Researcher: Which surface does the binder cover? The target is an immunoglobulin V-set domain-containing protein from Mytilus galloprovincialis, and the minibinder has 73 residues.

Target: MNTVQTINSFGVIWFSCYVYIIQGEPVWRVNEKVSGYGDNLTLFCLIDDCCTKAAGWIKFDPVYKTIYLDVRNSKNNTSKDKYAATISNTGFSLVIKNIQKEDINIKYSCLYGFEKSRKKILSQSDAFRGKYSK

Starting design: MSEETKLQIEMLIAILESKIRAFGEFTEMIAEMLETQPGEQREAIINFYLENKKNFIRTSAELLKQIEEKLKQ

In silico complex, binder last:
Amino acid sequence: MNTVQTINSFGVIWFSCYVYIIQGEPVWRVNEKVSGYGDNLTLFCLIDDCCTKAAGWIKFDPVYKTIYLDVRNSKNNTSKDKYAATISNTGFSLVIKNIQKEDINIKYSCLYGFEKSRKKILSQSDAFRGKYSK
Amino acid sequence: MSEETKLQIEMLIAILESKIRAFGEFTEMIAEMLETQPGEQREAIINFYLENKKNFIRTSAELLKQIEEKLKQ
């Protein structure tokens, strides 16, 4: 619209606002599809410059069930036989060990501070490759 | 007021509205957890809520202060 200098100034303002907006609703994805039941499946919640806030995982079956309130806290009441978590600069993960039918086709959310991701179904096609994807 | 300042105020208000909505949903989730997971987990859930409430109040107050300062321009 205006000169290159005006664009640069506007870009700085938008970058600042973009940083505020991006720390809103988080999103998660499946890291890599697995071959079948009994495998370990990893979900990854994308958070830039993670993790300065509580980083949690929730499932819905059909009510909220906490998997982790905060993956950074060693005093989690989560079953370590079933779940594990990792942290990195780009986000945090949920490992669902020995994935079974009851883990699939239910909704999961990641939680960063009090910001919750949209409830999203972990579908059979999202979790598996090959014959189990159907 | 300049168009730039007006746009900045609108963005700050949108961020605050989004934060309020997110905290409202968070509070509803906490209430459901307390109804379904009583006993030994209750204190951990309450402490988790109180810490997030403190952060929500602090960061919301910071946003309101920024809006107030921009309105003085």

Modeller: Its two helices cover a largely hydrophobic surface, running from target W14 and Y20, past F114 and L111, to I58 and Y64. All structures and outcomes here are computed from models of the interface rather than measured.

Researcher: Does the binder substitution E4->Q compromise recognition of the target?

Modeller: No, predicted recognition is about the same. Neither side chain makes lasting target contact from this spot early in helix 1. The starting sequence remains the working design.

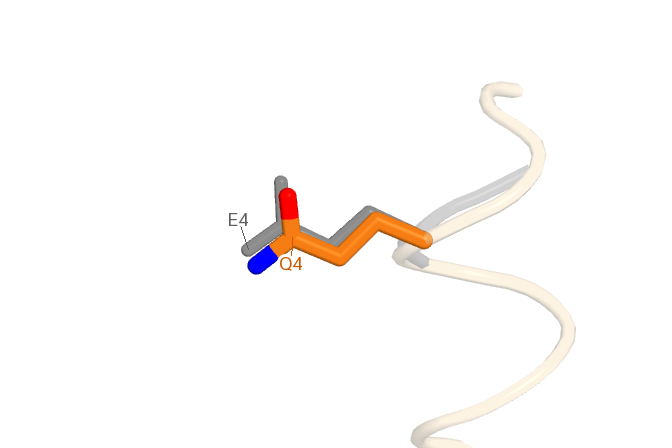
E4->Q has no target residue close enough to draw; close-ups show old side chains in gray, new ones in orange and target residues in blue. Throughout, dashed lines are the polar contacts of just the one model drawn; some don't hold up in repeat predictions, and the text doesn't count them.

Researcher: Good or bad for binding: M11->L?

Modeller: Neither, by prediction, so M11 stays. Methionine in helix 1 touches target W14 and C17, while leucine keeps only C17. The W14 contact seems dispensable.

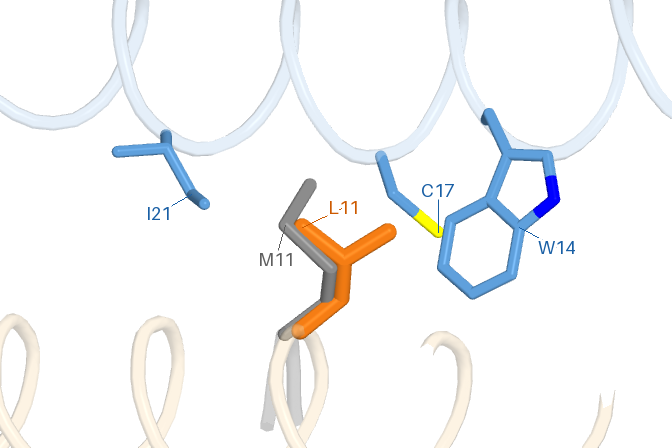
M11->L with target W14, C17 and I21.

Researcher: Were the binder to carry E4->L, how would it fare?

Modeller: It is predicted to bind better, and becomes the working design. Leucine has no lasting target contact either, so the contacts don't explain the gain.

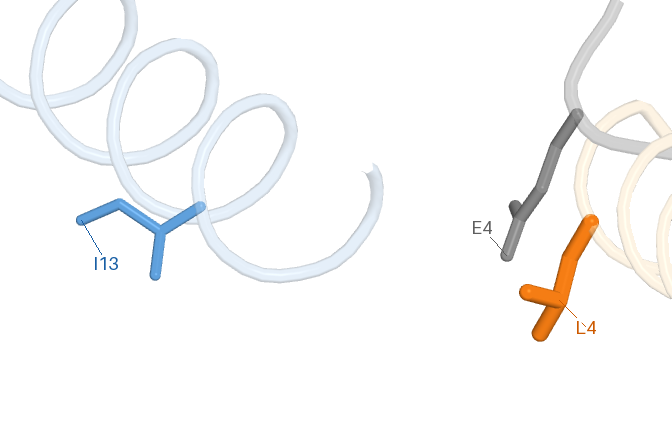
E4->L with target I13.

Researcher: Before I order F26->Y, does it hurt binding?

Modeller: Yes, predicted binding suffers. Both rings sit in mid-helix 1 against target L111 and F114. Binder I45 gains target L69, but binder N52 loses its hydrogen bond to the target F114 backbone. The added hydroxyl may fit this greasy spot poorly.

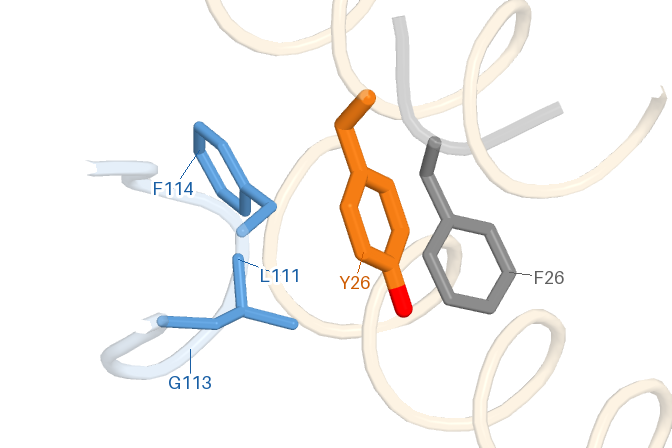
F26->Y with target L111, G113 and F114.

Researcher: Does the E32->R candidate bind less well than the working design?

Modeller: Yes, less well in the model. Glutamate, late in helix 1, lies against target V63 and Y64, while arginine keeps only Y64. Fit or reversed charge could be responsible, though glutamate has no salt bridge to lose.

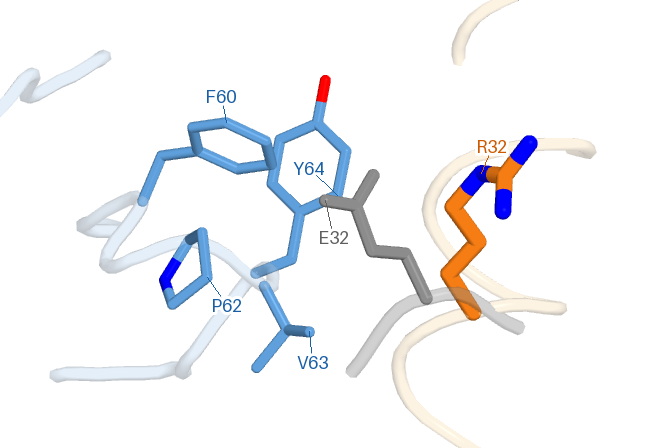
E32->R with target V63 and Y64.

Researcher: Does F26->L compromise recognition?

Modeller: Yes, predicted recognition is badly compromised. Leucine holds target F114 but loses L111, and a new contact between binder M33 and target T66 doesn't compensate. Taken with tyrosine, this suggests a need for a large, wholly nonpolar ring.

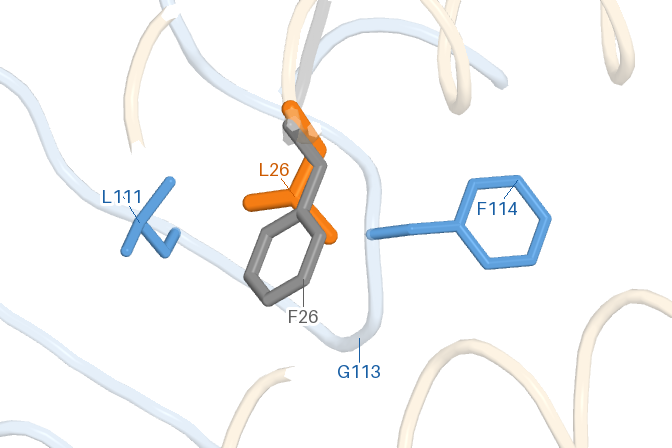
F26->L with target L111 and F114.

Researcher: Good or bad for binding: F23->R?

Modeller: Very bad, as predicted. F23 in helix 1 rests against target F114, and with arginine no reliable bound arrangement emerges. A charge probably suits this aromatic cluster poorly.

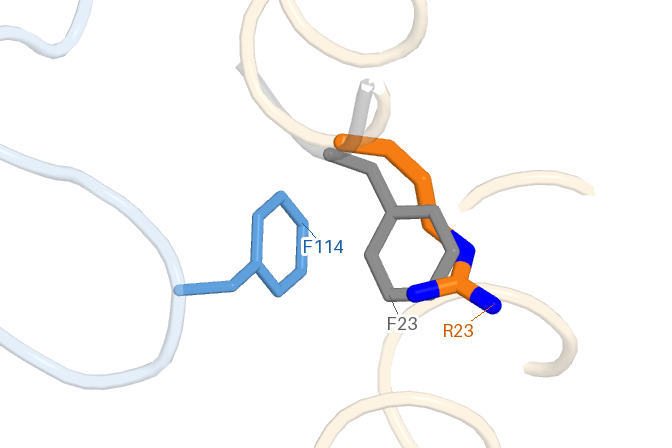
F23->R, overlaid on the earlier pose, with target F114.

Researcher: How would a binder carrying E32->D fare?

Modeller: Far worse, the model says. Aspartate keeps target Y64 but loses V63. Binder M29 and M33 also lose target I58, and binder T36 loses V63, despite new contacts with the Y64 backbone and L69. The charge is unchanged, so glutamate's extra length probably matters.

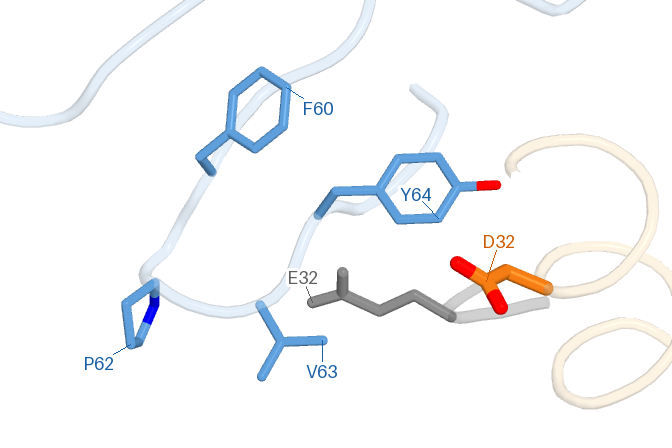
E32->D with target V63 and Y64.

Researcher: Before I order A14->L, F23->Y, M29->R and F56->Q together, do they hurt binding?

Modeller: Yes, predicted binding suffers severely, with no dependable placement. Originally, binder A14 grazes target I22, F23 and helix 2's F56 meet target F114, and M29 covers target I58 and Y64. Three hydrophobic contact residues become more polar, a plausible cause, but none can be singled out.

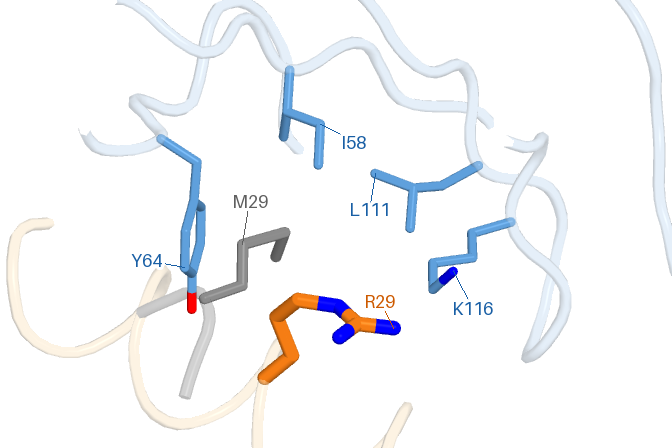
M29->R with target I58, Y64, L111 and K116.

Researcher: Does the E32->H candidate bind less well?

Modeller: Yes, much less well by prediction. Histidine touches target Y64 but not V63, while binder M33 loses Y64 and binder T36 loses V63. The ring appears to unsettle its neighbours.

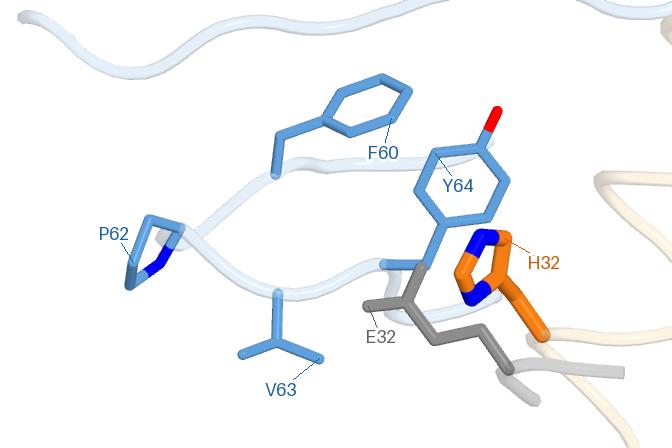
E32->H with target V63 and Y64.

Researcher: Do E32->D, A44->G, I45->L and F48->P together compromise recognition?

Modeller: Yes, predicted recognition drops sharply, and the complex is uncertain. In helix 2, A44 and I45 brush target L69, and F48 spans target A54, L69 and L111. Proline removes that ring and, like glycine, tends to destabilize helices. But E32->D is already very costly alone, so their share is unknown.

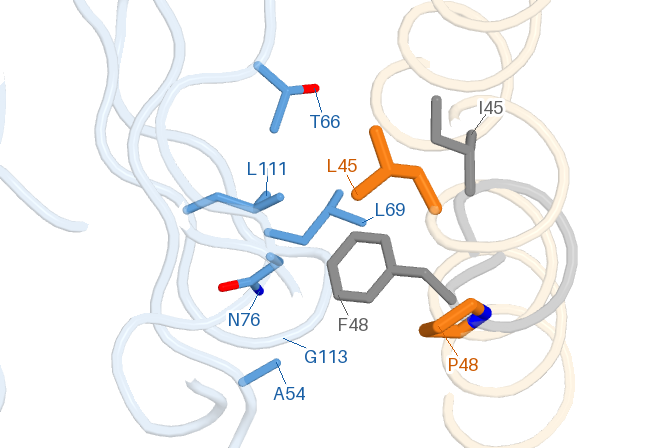
F48->P and I45->L, overlaid on the earlier pose, with target A54, L69 and L111.

Researcher: Good or bad for binding: F26->Y, E32->N, M33->N and L50->E?

Modeller: Predicted to be very bad, with no trustworthy docking. Binder L50 has no stable target contact, but the other three all touch the target, M33 at I58 and Y64. Added polarity at positions 26 and 33 may contribute, though the effects can't be separated.

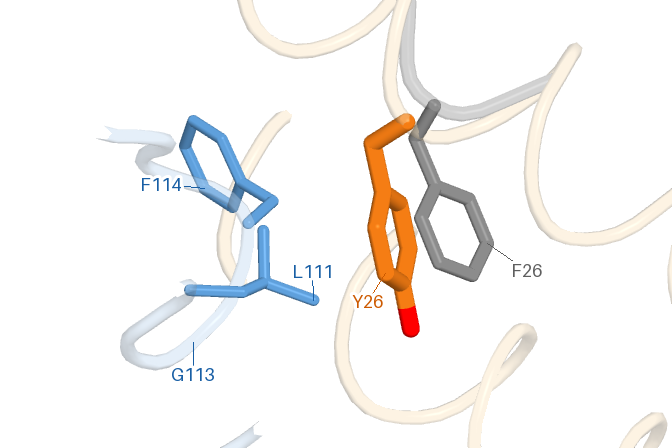
F26->Y with target L111 and F114.

Researcher: Were the binder to carry M33->V, how would it fare?

Modeller: Likely on par in predicted binding, so M33 stays. Near the end of helix 1, valine keeps target Y64 and trades I58 for T66. A smaller hydrophobic side chain seems adequate.

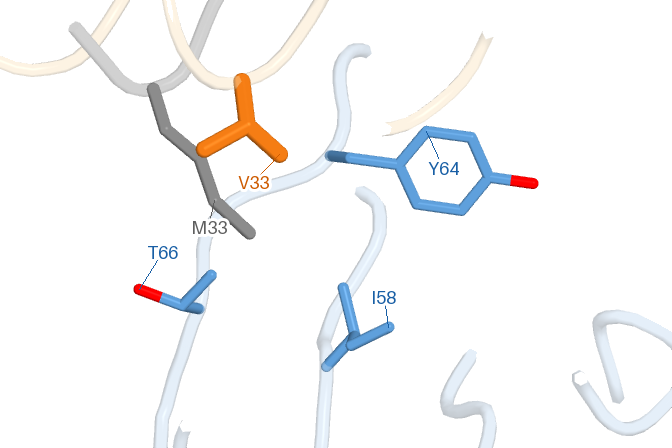
M33->V with target I58, Y64 and T66.

Researcher: Before I order I15->M, K19->M, A22->I and E32->Q, do they hurt binding?

Modeller: Yes, predicted binding suffers greatly, and the model finds no convincing fit. Originally, binder I15 skims target I22, K19 and A22 touch target F114, and E32 meets target V63 and Y64. Isoleucine might crowd F114, but no substitution is isolated.

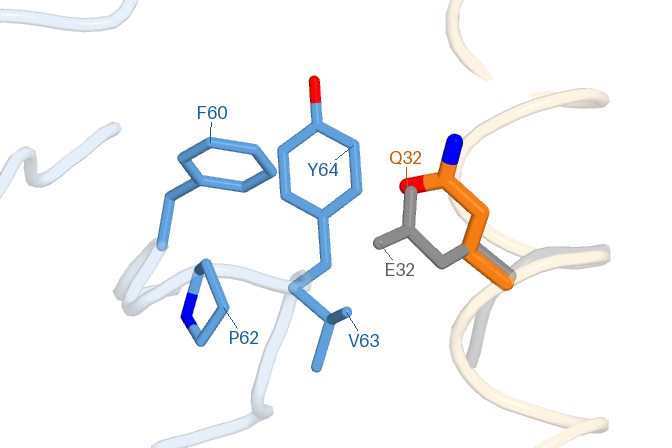
E32->Q, overlaid on the earlier pose, with target V63 and Y64.

Researcher: Does the N55->L candidate bind less well?

Modeller: No, it is predicted to bind better, and becomes the working design. Asparagine in helix 2 has no lasting target contact, whereas leucine reaches target K53 and F114. That added contact probably outweighs binder F48 losing target A54.

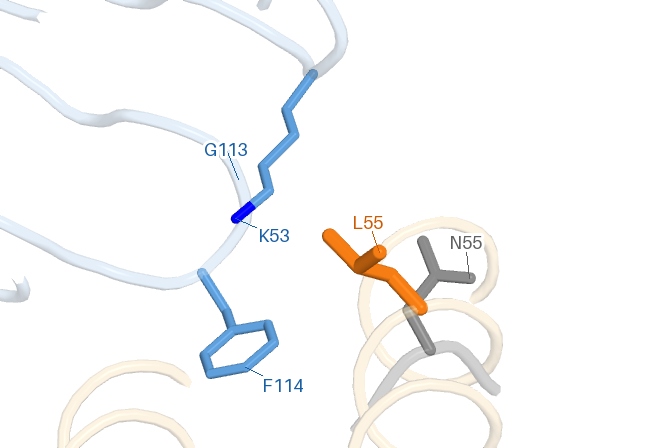
N55->L with target K53 and F114.

Researcher: Does M33->N compromise recognition?

Modeller: Yes, severely in the prediction. Asparagine keeps target Y64 and hydrogen-bonds to T66, but loses I58, and the binder shifts. Binder M29 trades target K116 for L111, T36 loses target V63, and F48 regains target A54. Valine also gives up I58 without penalty, so polarity is the likelier problem.

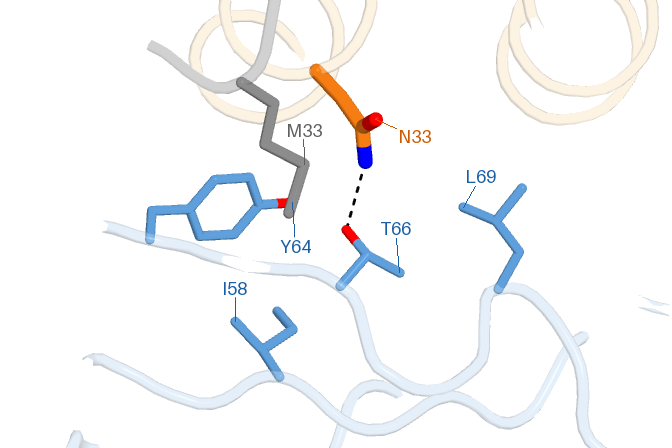
M33->N with target I58, Y64 and T66.

Researcher: Good or bad for binding: F26->Y, E32->K, M33->L and F56->I?

Modeller: Bad, according to the model. Binder K32 keeps target Y64, I56 keeps F114, and L33 adds K65 and T66. Despite further gains nearby, binder Y26 and F48 both lose target L111. That loss may matter, but blame can't be assigned to one substitution.

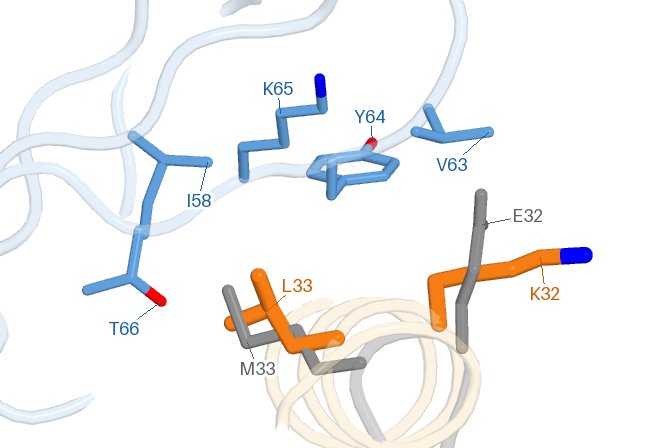
M33->L and E32->K with target I58, Y64, K65 and T66.

Researcher: How would a binder carrying E32->N fare?

Modeller: It is expected to bind far worse. Asparagine gives up glutamate's contact with target Y64. Binder K19, M29 and M33 lose target F114, K116 and I58 respectively, against gains at target L69 and A54. Like aspartate, it may be too short.

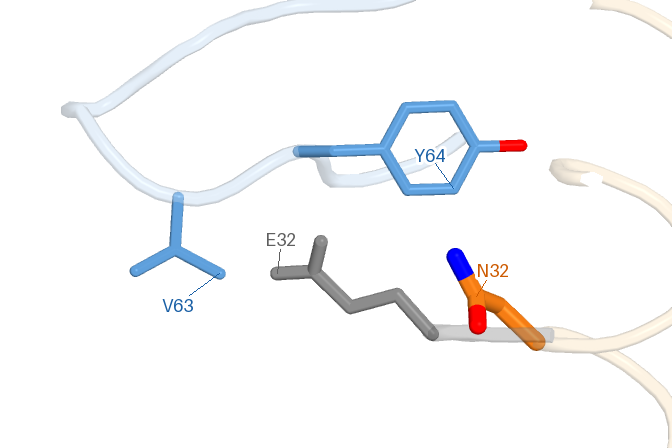
E32->N with target V63 and Y64.

Researcher: Before I order R21->K, N52->Q, L55->D and T59->I, do they hurt binding?

Modeller: No, together they help predicted binding and are carried forward. Binder position 21 still has no lasting target contact. In helix 2, Q52 keeps target G113 but loses F114, including the backbone hydrogen bond. D55 trades target K53 and F114 for a hydrogen bond to Y20. I59 reaches target Y20, I21 and F114, where threonine has no stable contact, and binder F48 regains target A54. The new grip around Y20 plausibly helps, but the credit can't be divided.

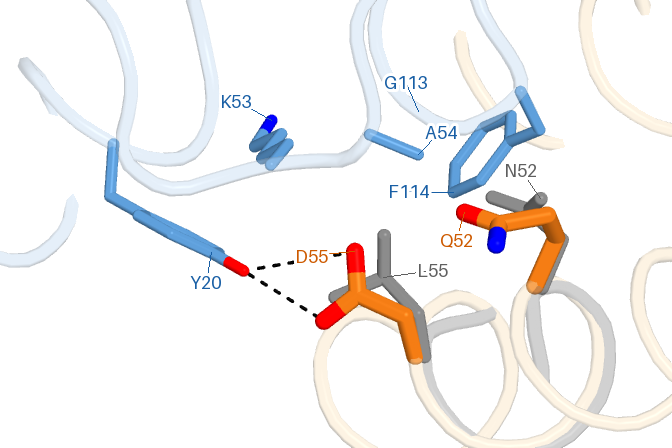
N52->Q and L55->D with target Y20, K53, G113 and F114.

Researcher: Which design is best overall?

Modeller: That one, with a confidently modelled interface and far better predicted binding than the start. It carries E4->L, R21->K, N52->Q, N55->D and T59->I.

Final design: MSELTKLQIEMLIAILESKIKAFGEFTEMIAEMLETQPGEQREAIINFYLEQKKDFIRISAELLKQIEEKLKQ

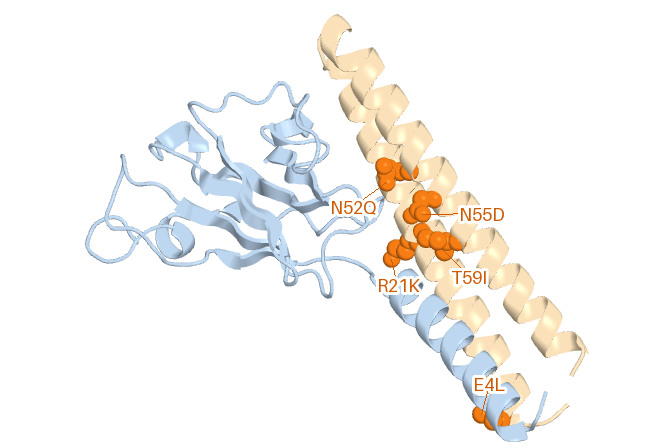
The final complex, with the target pale blue, the binder pale orange and side chains that differ from the start as orange spheres.

Researcher: So what does this target want from a binder?

Modeller: The predictions favor a nonpolar cluster around target F114, made of binder A22, F23, F26, F56 and I59, with F26 and F48 covering target L111. Binder K19 borders it, forming a salt bridge to target E115. Around target Y64, they favor binder M29, glutamate at 32 and a hydrophobic residue at 33, either methionine or valine. Position 55 benefits from reaching the target, with leucine against F114 or, alongside I59 and its companion substitutions, aspartate bonding to Y20. Leucine at 4 is favored for unclear reasons.

They disfavor arginine at 23, leucine or tyrosine at 26, asparagine at 33, and every single replacement tried at 32, even one that keeps the charge.